Binder edits against a Hyphomicrobiales response regulator

The target is a response regulator from Hyphomicrobiales, or possibly one domain of it.

Target sequence: MSSSAASLAGRAILLVEDDYFIVKDLRRQFERDGATVIGPASNVPDALDLVRLSPRIDAAVLDINLQGEMVFPVADALAERGVPFVFATGYDAAVIPPQHGAIRHCSKPVNPSSLAEVLFG

Starting binder sequence: GYYEKTPEEVEEILREIERGGDDEEILRRLKEVRKEIRFELHEARERARFEPERSRRIIRNLERQLEIANRLQRKYVRRAMRRQGFPPPPYFIN

Backbone model:
């Protein structure tokens, strides 16, 4: 299958998401694919701490609307470290500021195979 | 709808949810409450240009309700994640 071009296996993936059921589903899917989940962080301060303190982050998935906080400071910190990331958007669509408009984004629910292609393909 | 309820009435609904199940059931029911409040908040914001005074009061009320529900959701997310073996978030030490 063409998904062999990119894989999450062996990757450390930061999740920034406040919905427990989404996190539980993604953790299960990522672990099934051989990835390790960092965090998850349910708010911007915790996510910033993880970006600063975690020795290895291979990629991140960022929920745009984190309990009414905008996730963009986390995106800036990841960009400074050179960590690739995607924005996860809900059905109720958030407007992404122009400075982040080139960043790839995925509709929820996030699919690990599609994520690997977007982040590492 | 939630726009007709006081924050105190919402707190009572949330207390009933807390008494009614384990952490995952609480989170499932909180997700539905938060979804409804967010929907009504969206509708109130769309109406604000037509009914600014009434809509402003409704928006403020729904925002308070949502904050109450968000605090409770954060509590139970942290509890449920600890049970799943996720470490607590690191504290910022400066």
């Amino acid at each position: 299958m063409s998904s062999s071009a990119a894989s999450l296996a062996g990757r450390a993936i930061l999740l920034v998401e406040d919905d427990y059921f989404i996190v539980k589903d993604l953790r299960r899917q990522f672990e099934r694919d051989g990835a390790t989940v960092i965090g998850p962080a349910s708010n911007v301060p915790d996510a910033l701490d993880l970006v600063r303190l975690s020795p290895r982050i291979d990629a991140a998935v960022l929920d745009i609307n984190l309990q009414g906080e905008m996730v963009f400071p986390v995106a800036d910190a990841l960009a400074e470290r050179g960590v690739p990331f995607v924005f996860a958007t809900g059905y109720d669509a958030a407007v992404i500021p122009p400075q982040h408009g080139a960043i790839r984004h995925c509709s929820k629910p996030v699919n690990p195979s599609s994520l690997a292609e977007v982040l590492f393909g | 709808g939630y726009y007709e309820k006081t924050p105190e009435e919402v707190e009572e609904i949330l207390r009933e949810i807390e008494r009614g199940g384990d952490d995952e059931e609480i989170l499932r029911r909180l997700k539905e409450v938060r979804k409804e409040i967010r929907f009504e908040l969206h509708e109130a914001r769309e109406r604000a240009r037509f009914e600014p005074e009434r809509s402003r009061r409704i928006i403020r009320n729904l925002e308070r309700q949502l904050e109450i529900a968000n605090r409770l959701q954060r509590k139970y997310v942290r509890r449920a994640m600890r049970r799943q073996g996720f470490p607590p978030p690191p504290y910022f030490i400066n």

All structures and binding outcomes here are computed predictions, and none comes from an experiment.

The starting binder is the first template. What does Y91W, in one of its loops, do to binding?

Prediction: Computed affinity is about the same. One aromatic side chain replaces another, and the binder has no reliable placement on the target with either. The template stays.

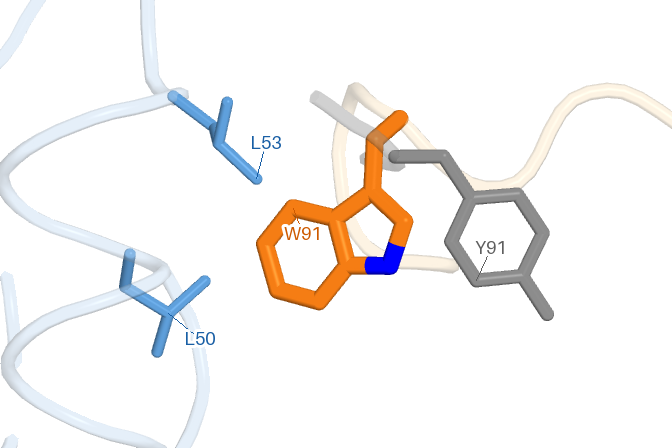
Y91W near target L50 and L53, with the old binder overlaid on the new pose, the old side chain gray, the new one orange and target residues blue. These views use one predicted model apiece and draw its polar contacts as dashes; the description keeps to bonds found in a majority of the models.

How does M81I, in the binder's third helix, compare with the template?

Prediction: The two are roughly level by the score. Trading flexible methionine for branched isoleucine leaves the binding position uncertain, and the edit is dropped.

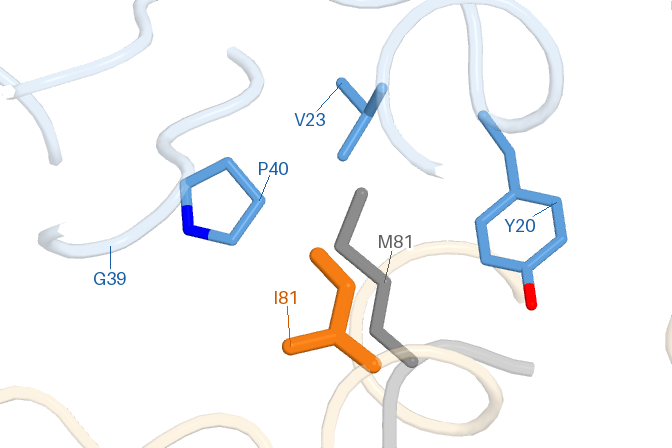
M81I with target Y20, V23, G39 and P40.

What happens when E24V and L27W, in the second helix, are combined with M81P?

Prediction: This mutant is predicted to weaken binding and is not kept. Proline may disturb the third helix, but with three edits and no dependable pose, the cause cannot be singled out.

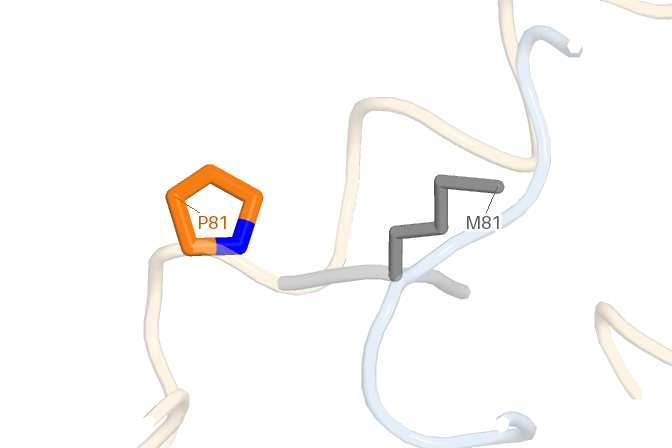
M81P, with the old binder overlaid on the new pose and no target residue near enough to draw.

How does the binder fare with N70S in the third helix and F86Y in the loop after it?

Prediction: Predicted affinity is lower, so the template stands. The edits shorten one polar side chain and add a hydroxyl to a ring, but there are no trustworthy contacts to explain the decline.

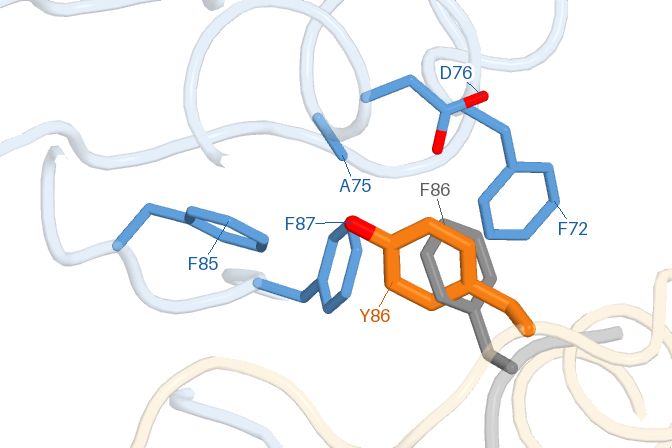
F86Y with target F72, A75, D76, F85 and F87, the old binder overlaid on the new pose.

What is the effect of M81S alone?

Prediction: Modelled binding hardly changes. Small, polar serine does no more than isoleucine to settle the binder on the target, and the template keeps M81.

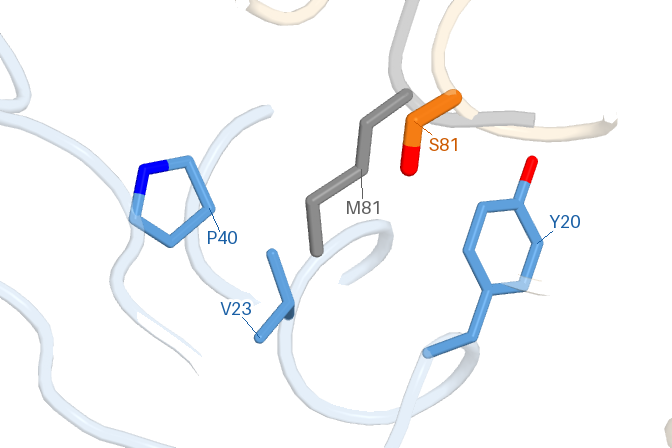
M81S with target Y20, V23 and P40.

What does A80L do, one position earlier in the same helix?

Prediction: The mutant is inferior by the score and is set aside. Leucine adds nonpolar bulk, but neither version docks convincingly, so the reason is unclear.

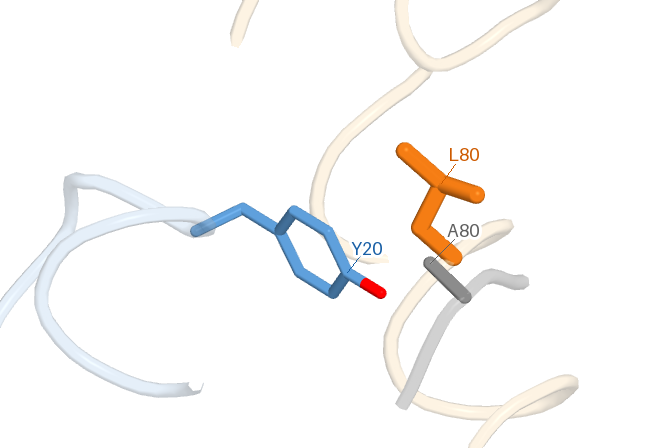
A80L beside target Y20.

How does V77F, also in the third helix, affect binding?

Prediction: It is predicted to strengthen binding greatly. With valine the binder had no settled position, whereas F77 lies against target D18, Y20, V23, P40 and S42 in a well-defined pose. The broad ring probably fills a partly nonpolar patch that valine is too small to span. This single edit accounts for the gain, and the mutant becomes the template.

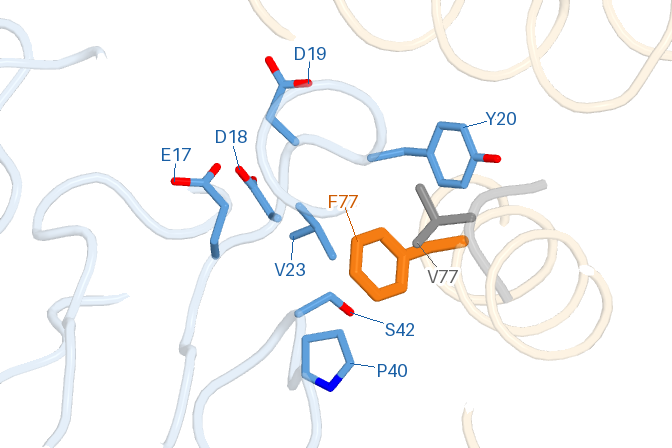
V77F among target E17, D18, D19, Y20, V23, P40 and S42.

What follows from making E24Q and F77M together?

Prediction: Predicted affinity is far lower, and the binder shifts to a different pose. In the template, binder E24 hydrogen-bonds to target Y20, rests against Y20 and F21, and forms a salt bridge with target K24. Q24 instead hydrogen-bonds to the target's G68 backbone and touches M70, while M77 moves to target I64, F87, A88 and T89. Losing the charge, the ring or both could dislodge the binder. The template is unchanged.

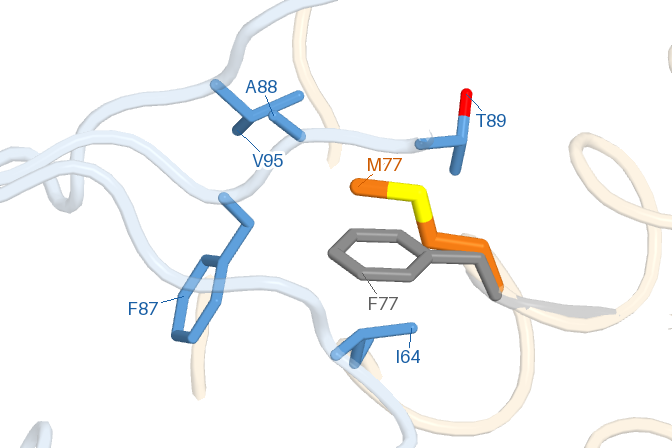
F77M with target I64, F87, A88, T89 and V95, the old binder overlaid on the new pose.

How does a mutant with E24R and R74Q compare?

Prediction: It is inferior by the score and is discarded. Binder R24 still touches target Y20, but loses the hydrogen bond and the F21 contact, and puts a positive charge near target K24 where a salt bridge was. Position 74 contacts target N43 as either arginine or glutamine, so the charge reversal is the likelier cause.

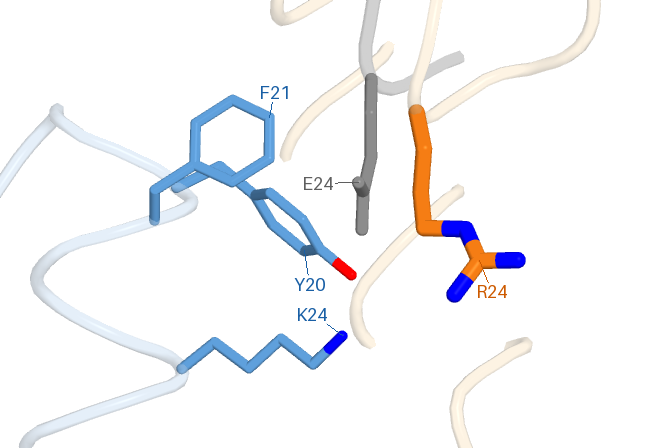
E24R with target Y20, F21 and K24.

What do E24D, R28I and R38M, all in the second helix, do together?

Prediction: They are predicted to weaken binding, and none is kept. Binder D24 retains the negative charge but touches only target F21, apparently too short to reach Y20 and K24. I28 contacts F21 as arginine did. M38 sits more fully against target Q67 and G68, which R38 only grazed, and binder R34 gains contact with Q67. These additions seem not to make up for glutamate's lost polar bonds.

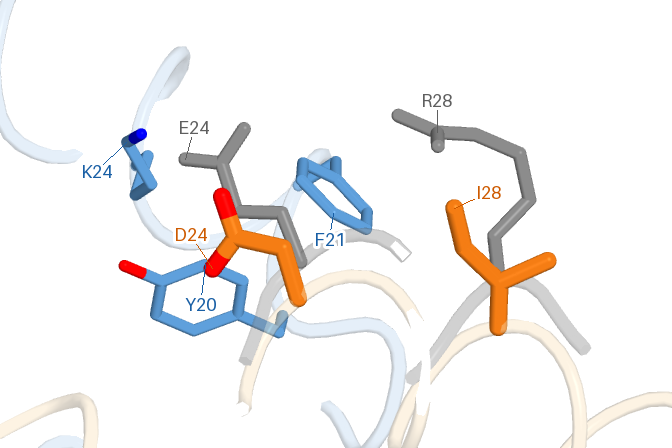
E24D and R28I with target Y20, F21 and K24.

What is the outcome of pairing E24Q with A80L?

Prediction: Computed affinity falls sharply, and the binder loses its defined pose despite keeping F77. Glutamine cannot form the salt bridge to target K24, and leucine may crowd target Y20, which binder A80 already touches. The two effects cannot be separated, and the template stays.

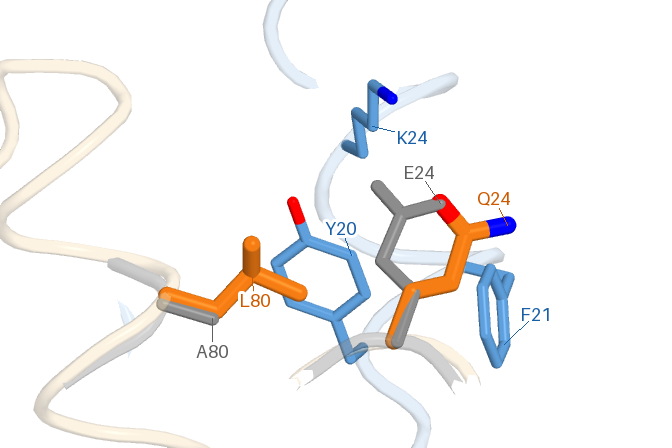
E24Q and A80L with target Y20, F21 and K24, the mutant overlaid on the template's pose.

How do F77I and Q84L, both in the third helix, change binding?

Prediction: The mutant is far inferior by the score, has no reliable pose and is dropped. Isoleucine lacks the flat ring that covered the patch around target Y20 and P40. Binder Q84 had hydrogen-bonded to target Y20, touched Y20 and K24, and made a backbone hydrogen bond with target R27. Leucine's side chain cannot hydrogen-bond, so both edits may contribute.

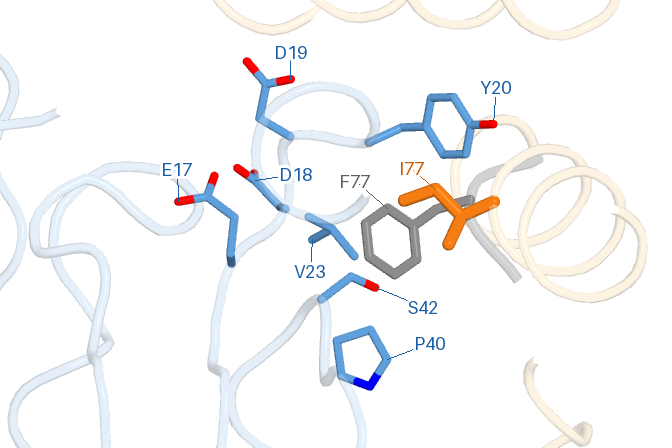
F77I among target E17, D18, D19, Y20, V23, P40 and S42.

What if F77I is paired with F86R?

Prediction: Binding is predicted to be much weaker, in a different pose. Binder F86 had lain against target R27, V37 and P40. R86 instead touches target F72 and forms a salt bridge with D76, while I77 meets target I64. The original site probably depends on one or both rings, and the template keeps them.

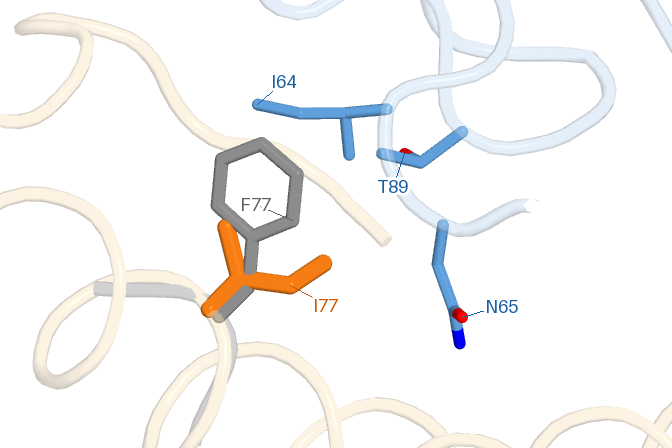
F77I with target I64, N65 and T89, the old binder overlaid on the new pose.

What results from Q73S together with F77I and F86R?

Prediction: Predicted affinity is far below the template's, and no dependable pose emerges. Binder Q73 had hydrogen-bonded to target Q67 and the backbone of D18. Serine may be too short for that, but the other two edits gave a large drop without it, so its share is unknown. The mutant is not kept.

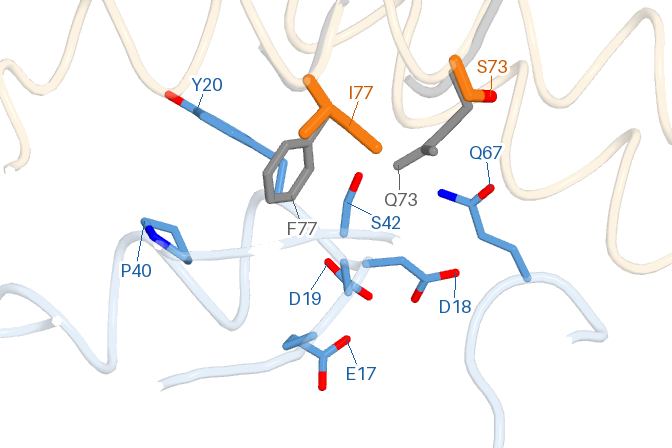
F77I and Q73S with target E17, D18, D19, Y20, P40, S42 and Q67, the mutant overlaid on the template's pose.

How does F77L fare alongside F86R?

Prediction: This pair is also predicted to weaken binding greatly, leaving the binder's position unresolved. Leucine is nonpolar but may cover too little of the patch that F77 occupied, and R86 could be repelled by target R27. The template stands.

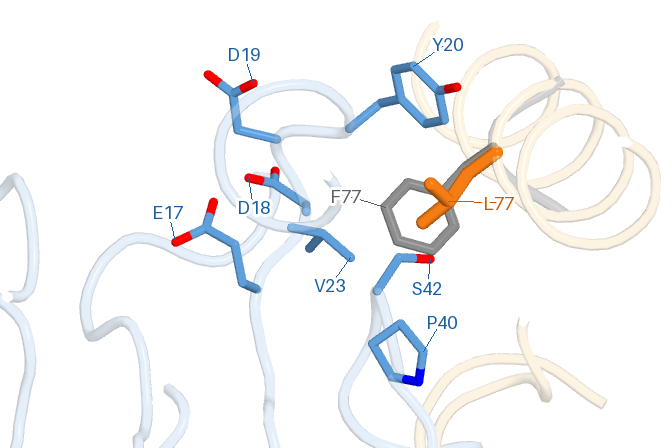
F77L with target E17, D18, D19, Y20, V23, P40 and S42, the mutant overlaid on the template's pose.

What is the combined effect of E24I, A80M and F86W?

Prediction: The mutant is inferior by the score and is dropped. Binder I24 still touches target Y20 and F21 but gives up the hydrogen bond and salt bridge. M80 contacts Y20 as alanine did. W86 keeps target R27 and P40 and adds Y20, V23 and K24, but leaves V37. Binder R74 gains target Q67, while binder M81 loses Y20 and V23. The larger side chains may displace their neighbor, though the change at 24 could also explain the decline.

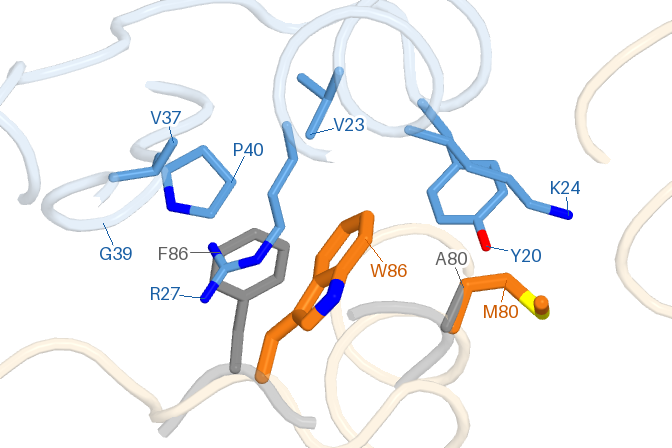
F86W and A80M with target Y20, V23, K24, R27, V37, G39 and P40.

What happens with Q73N in the third helix and P87K in the following loop?

Prediction: Predicted affinity is higher, and this mutant becomes the template. Binder N73 keeps the hydrogen bond to the target's D18 backbone but loses the one to Q67. Position 87 has no persistent target contact before or after. Elsewhere, binder F77 gains target A41 and binder P89 gains target L50. A shorter amide or a more flexible loop may let the binder sit closer, but neither edit can take the credit alone.

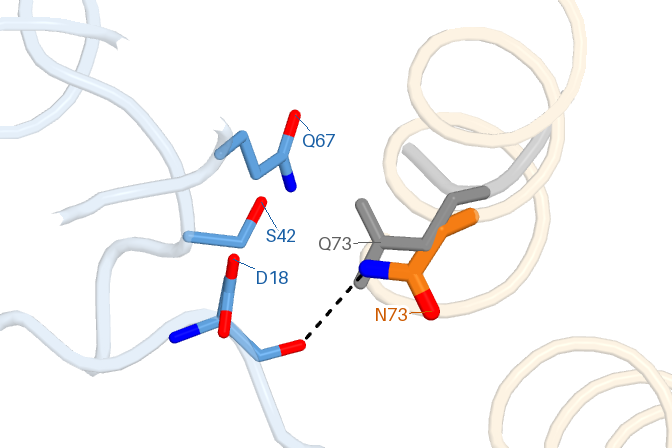
Q73N with target D18, S42 and Q67.

How do M81T, F86Y and P88L perform on this template?

Prediction: Together they are predicted to strengthen binding, and all three are carried forward. Binder T81 keeps target Y20 and P40 but gives up V23. Y86 picks up V23 while retaining phenylalanine's contacts with target R27, V37, G39 and P40. L88 touches target G39, where proline had no lasting contact. Binder P89 also gains target L53, though binder Q84 loses its hydrogen bond to Y20. A better-seated loop may explain the gain, but the edits are not separated. F86Y was part of an inferior mutant earlier, so its value may depend on its surroundings.

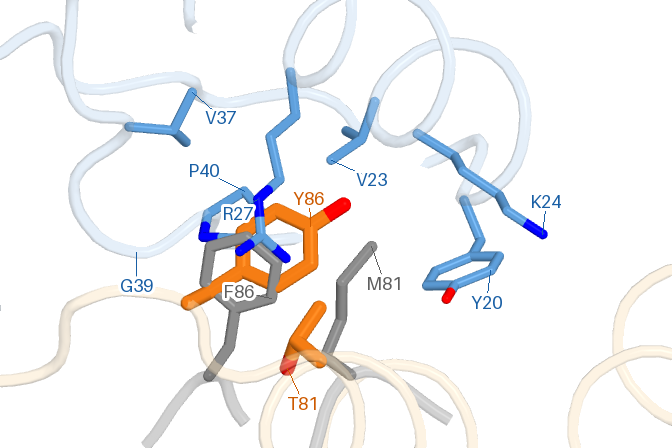
F86Y and M81T with target Y20, V23, K24, R27, V37, G39 and P40.

That mutant is the best design overall. It carries Q73N, V77F, M81T, F86Y, P87K and P88L, has a confidently modelled interface, and is predicted to bind far more strongly than the starting binder.

Final binder sequence: GYYEKTPEEVEEILREIERGGDDEEILRRLKEVRKEIRFELHEARERARFEPERSRRIIRNLERQLEIANRLNRKYFRRATRRQGYKLPPYFIN

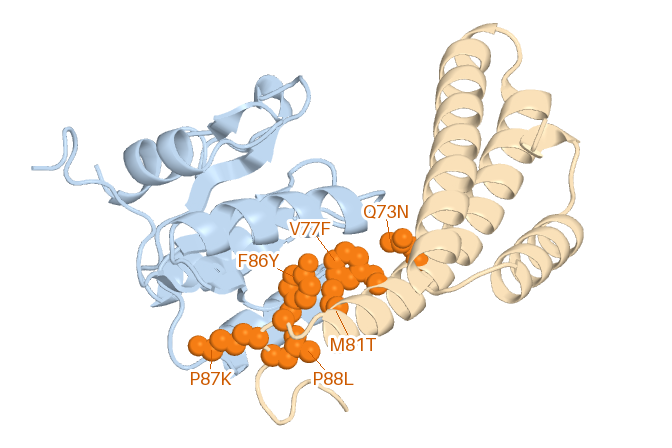
The final complex, with the target pale blue, the binder pale orange and side chains that differ from the start shown as orange spheres.

What does this target want from a binder? Above all, the predictions favor phenylalanine at binder position 77, against target D18, Y20, V23, P40, A41 and S42. They also favor glutamate at binder 24, with the charge and reach to bond to both target K24 and Y20. Around the same tyrosine, the best design places nonpolar L27, small A80 and T81. Phenylalanine or tyrosine suits binder 86, over target R27, V37 and P40.

Polar contacts surround this core. Binder N73 hydrogen-bonds to the target's D18 backbone, and binder K31, R34 and R78 form salt bridges with target D19, D18 and D46, respectively. In the final model, binder K87 touches target T36 and makes a backbone-to-backbone hydrogen bond with G39, while binder P89, Y91 and F92 together cover target L50 and L53. Most of these supporting contacts are not tested individually.

The predictions disfavor aliphatic side chains at binder 77, shortening, neutralizing or reversing the charge of the side chain at 24, extra bulk at 80, and arginine at 86. Much of that evidence comes from combined edits, so the ring at 77 remains the best-supported preference.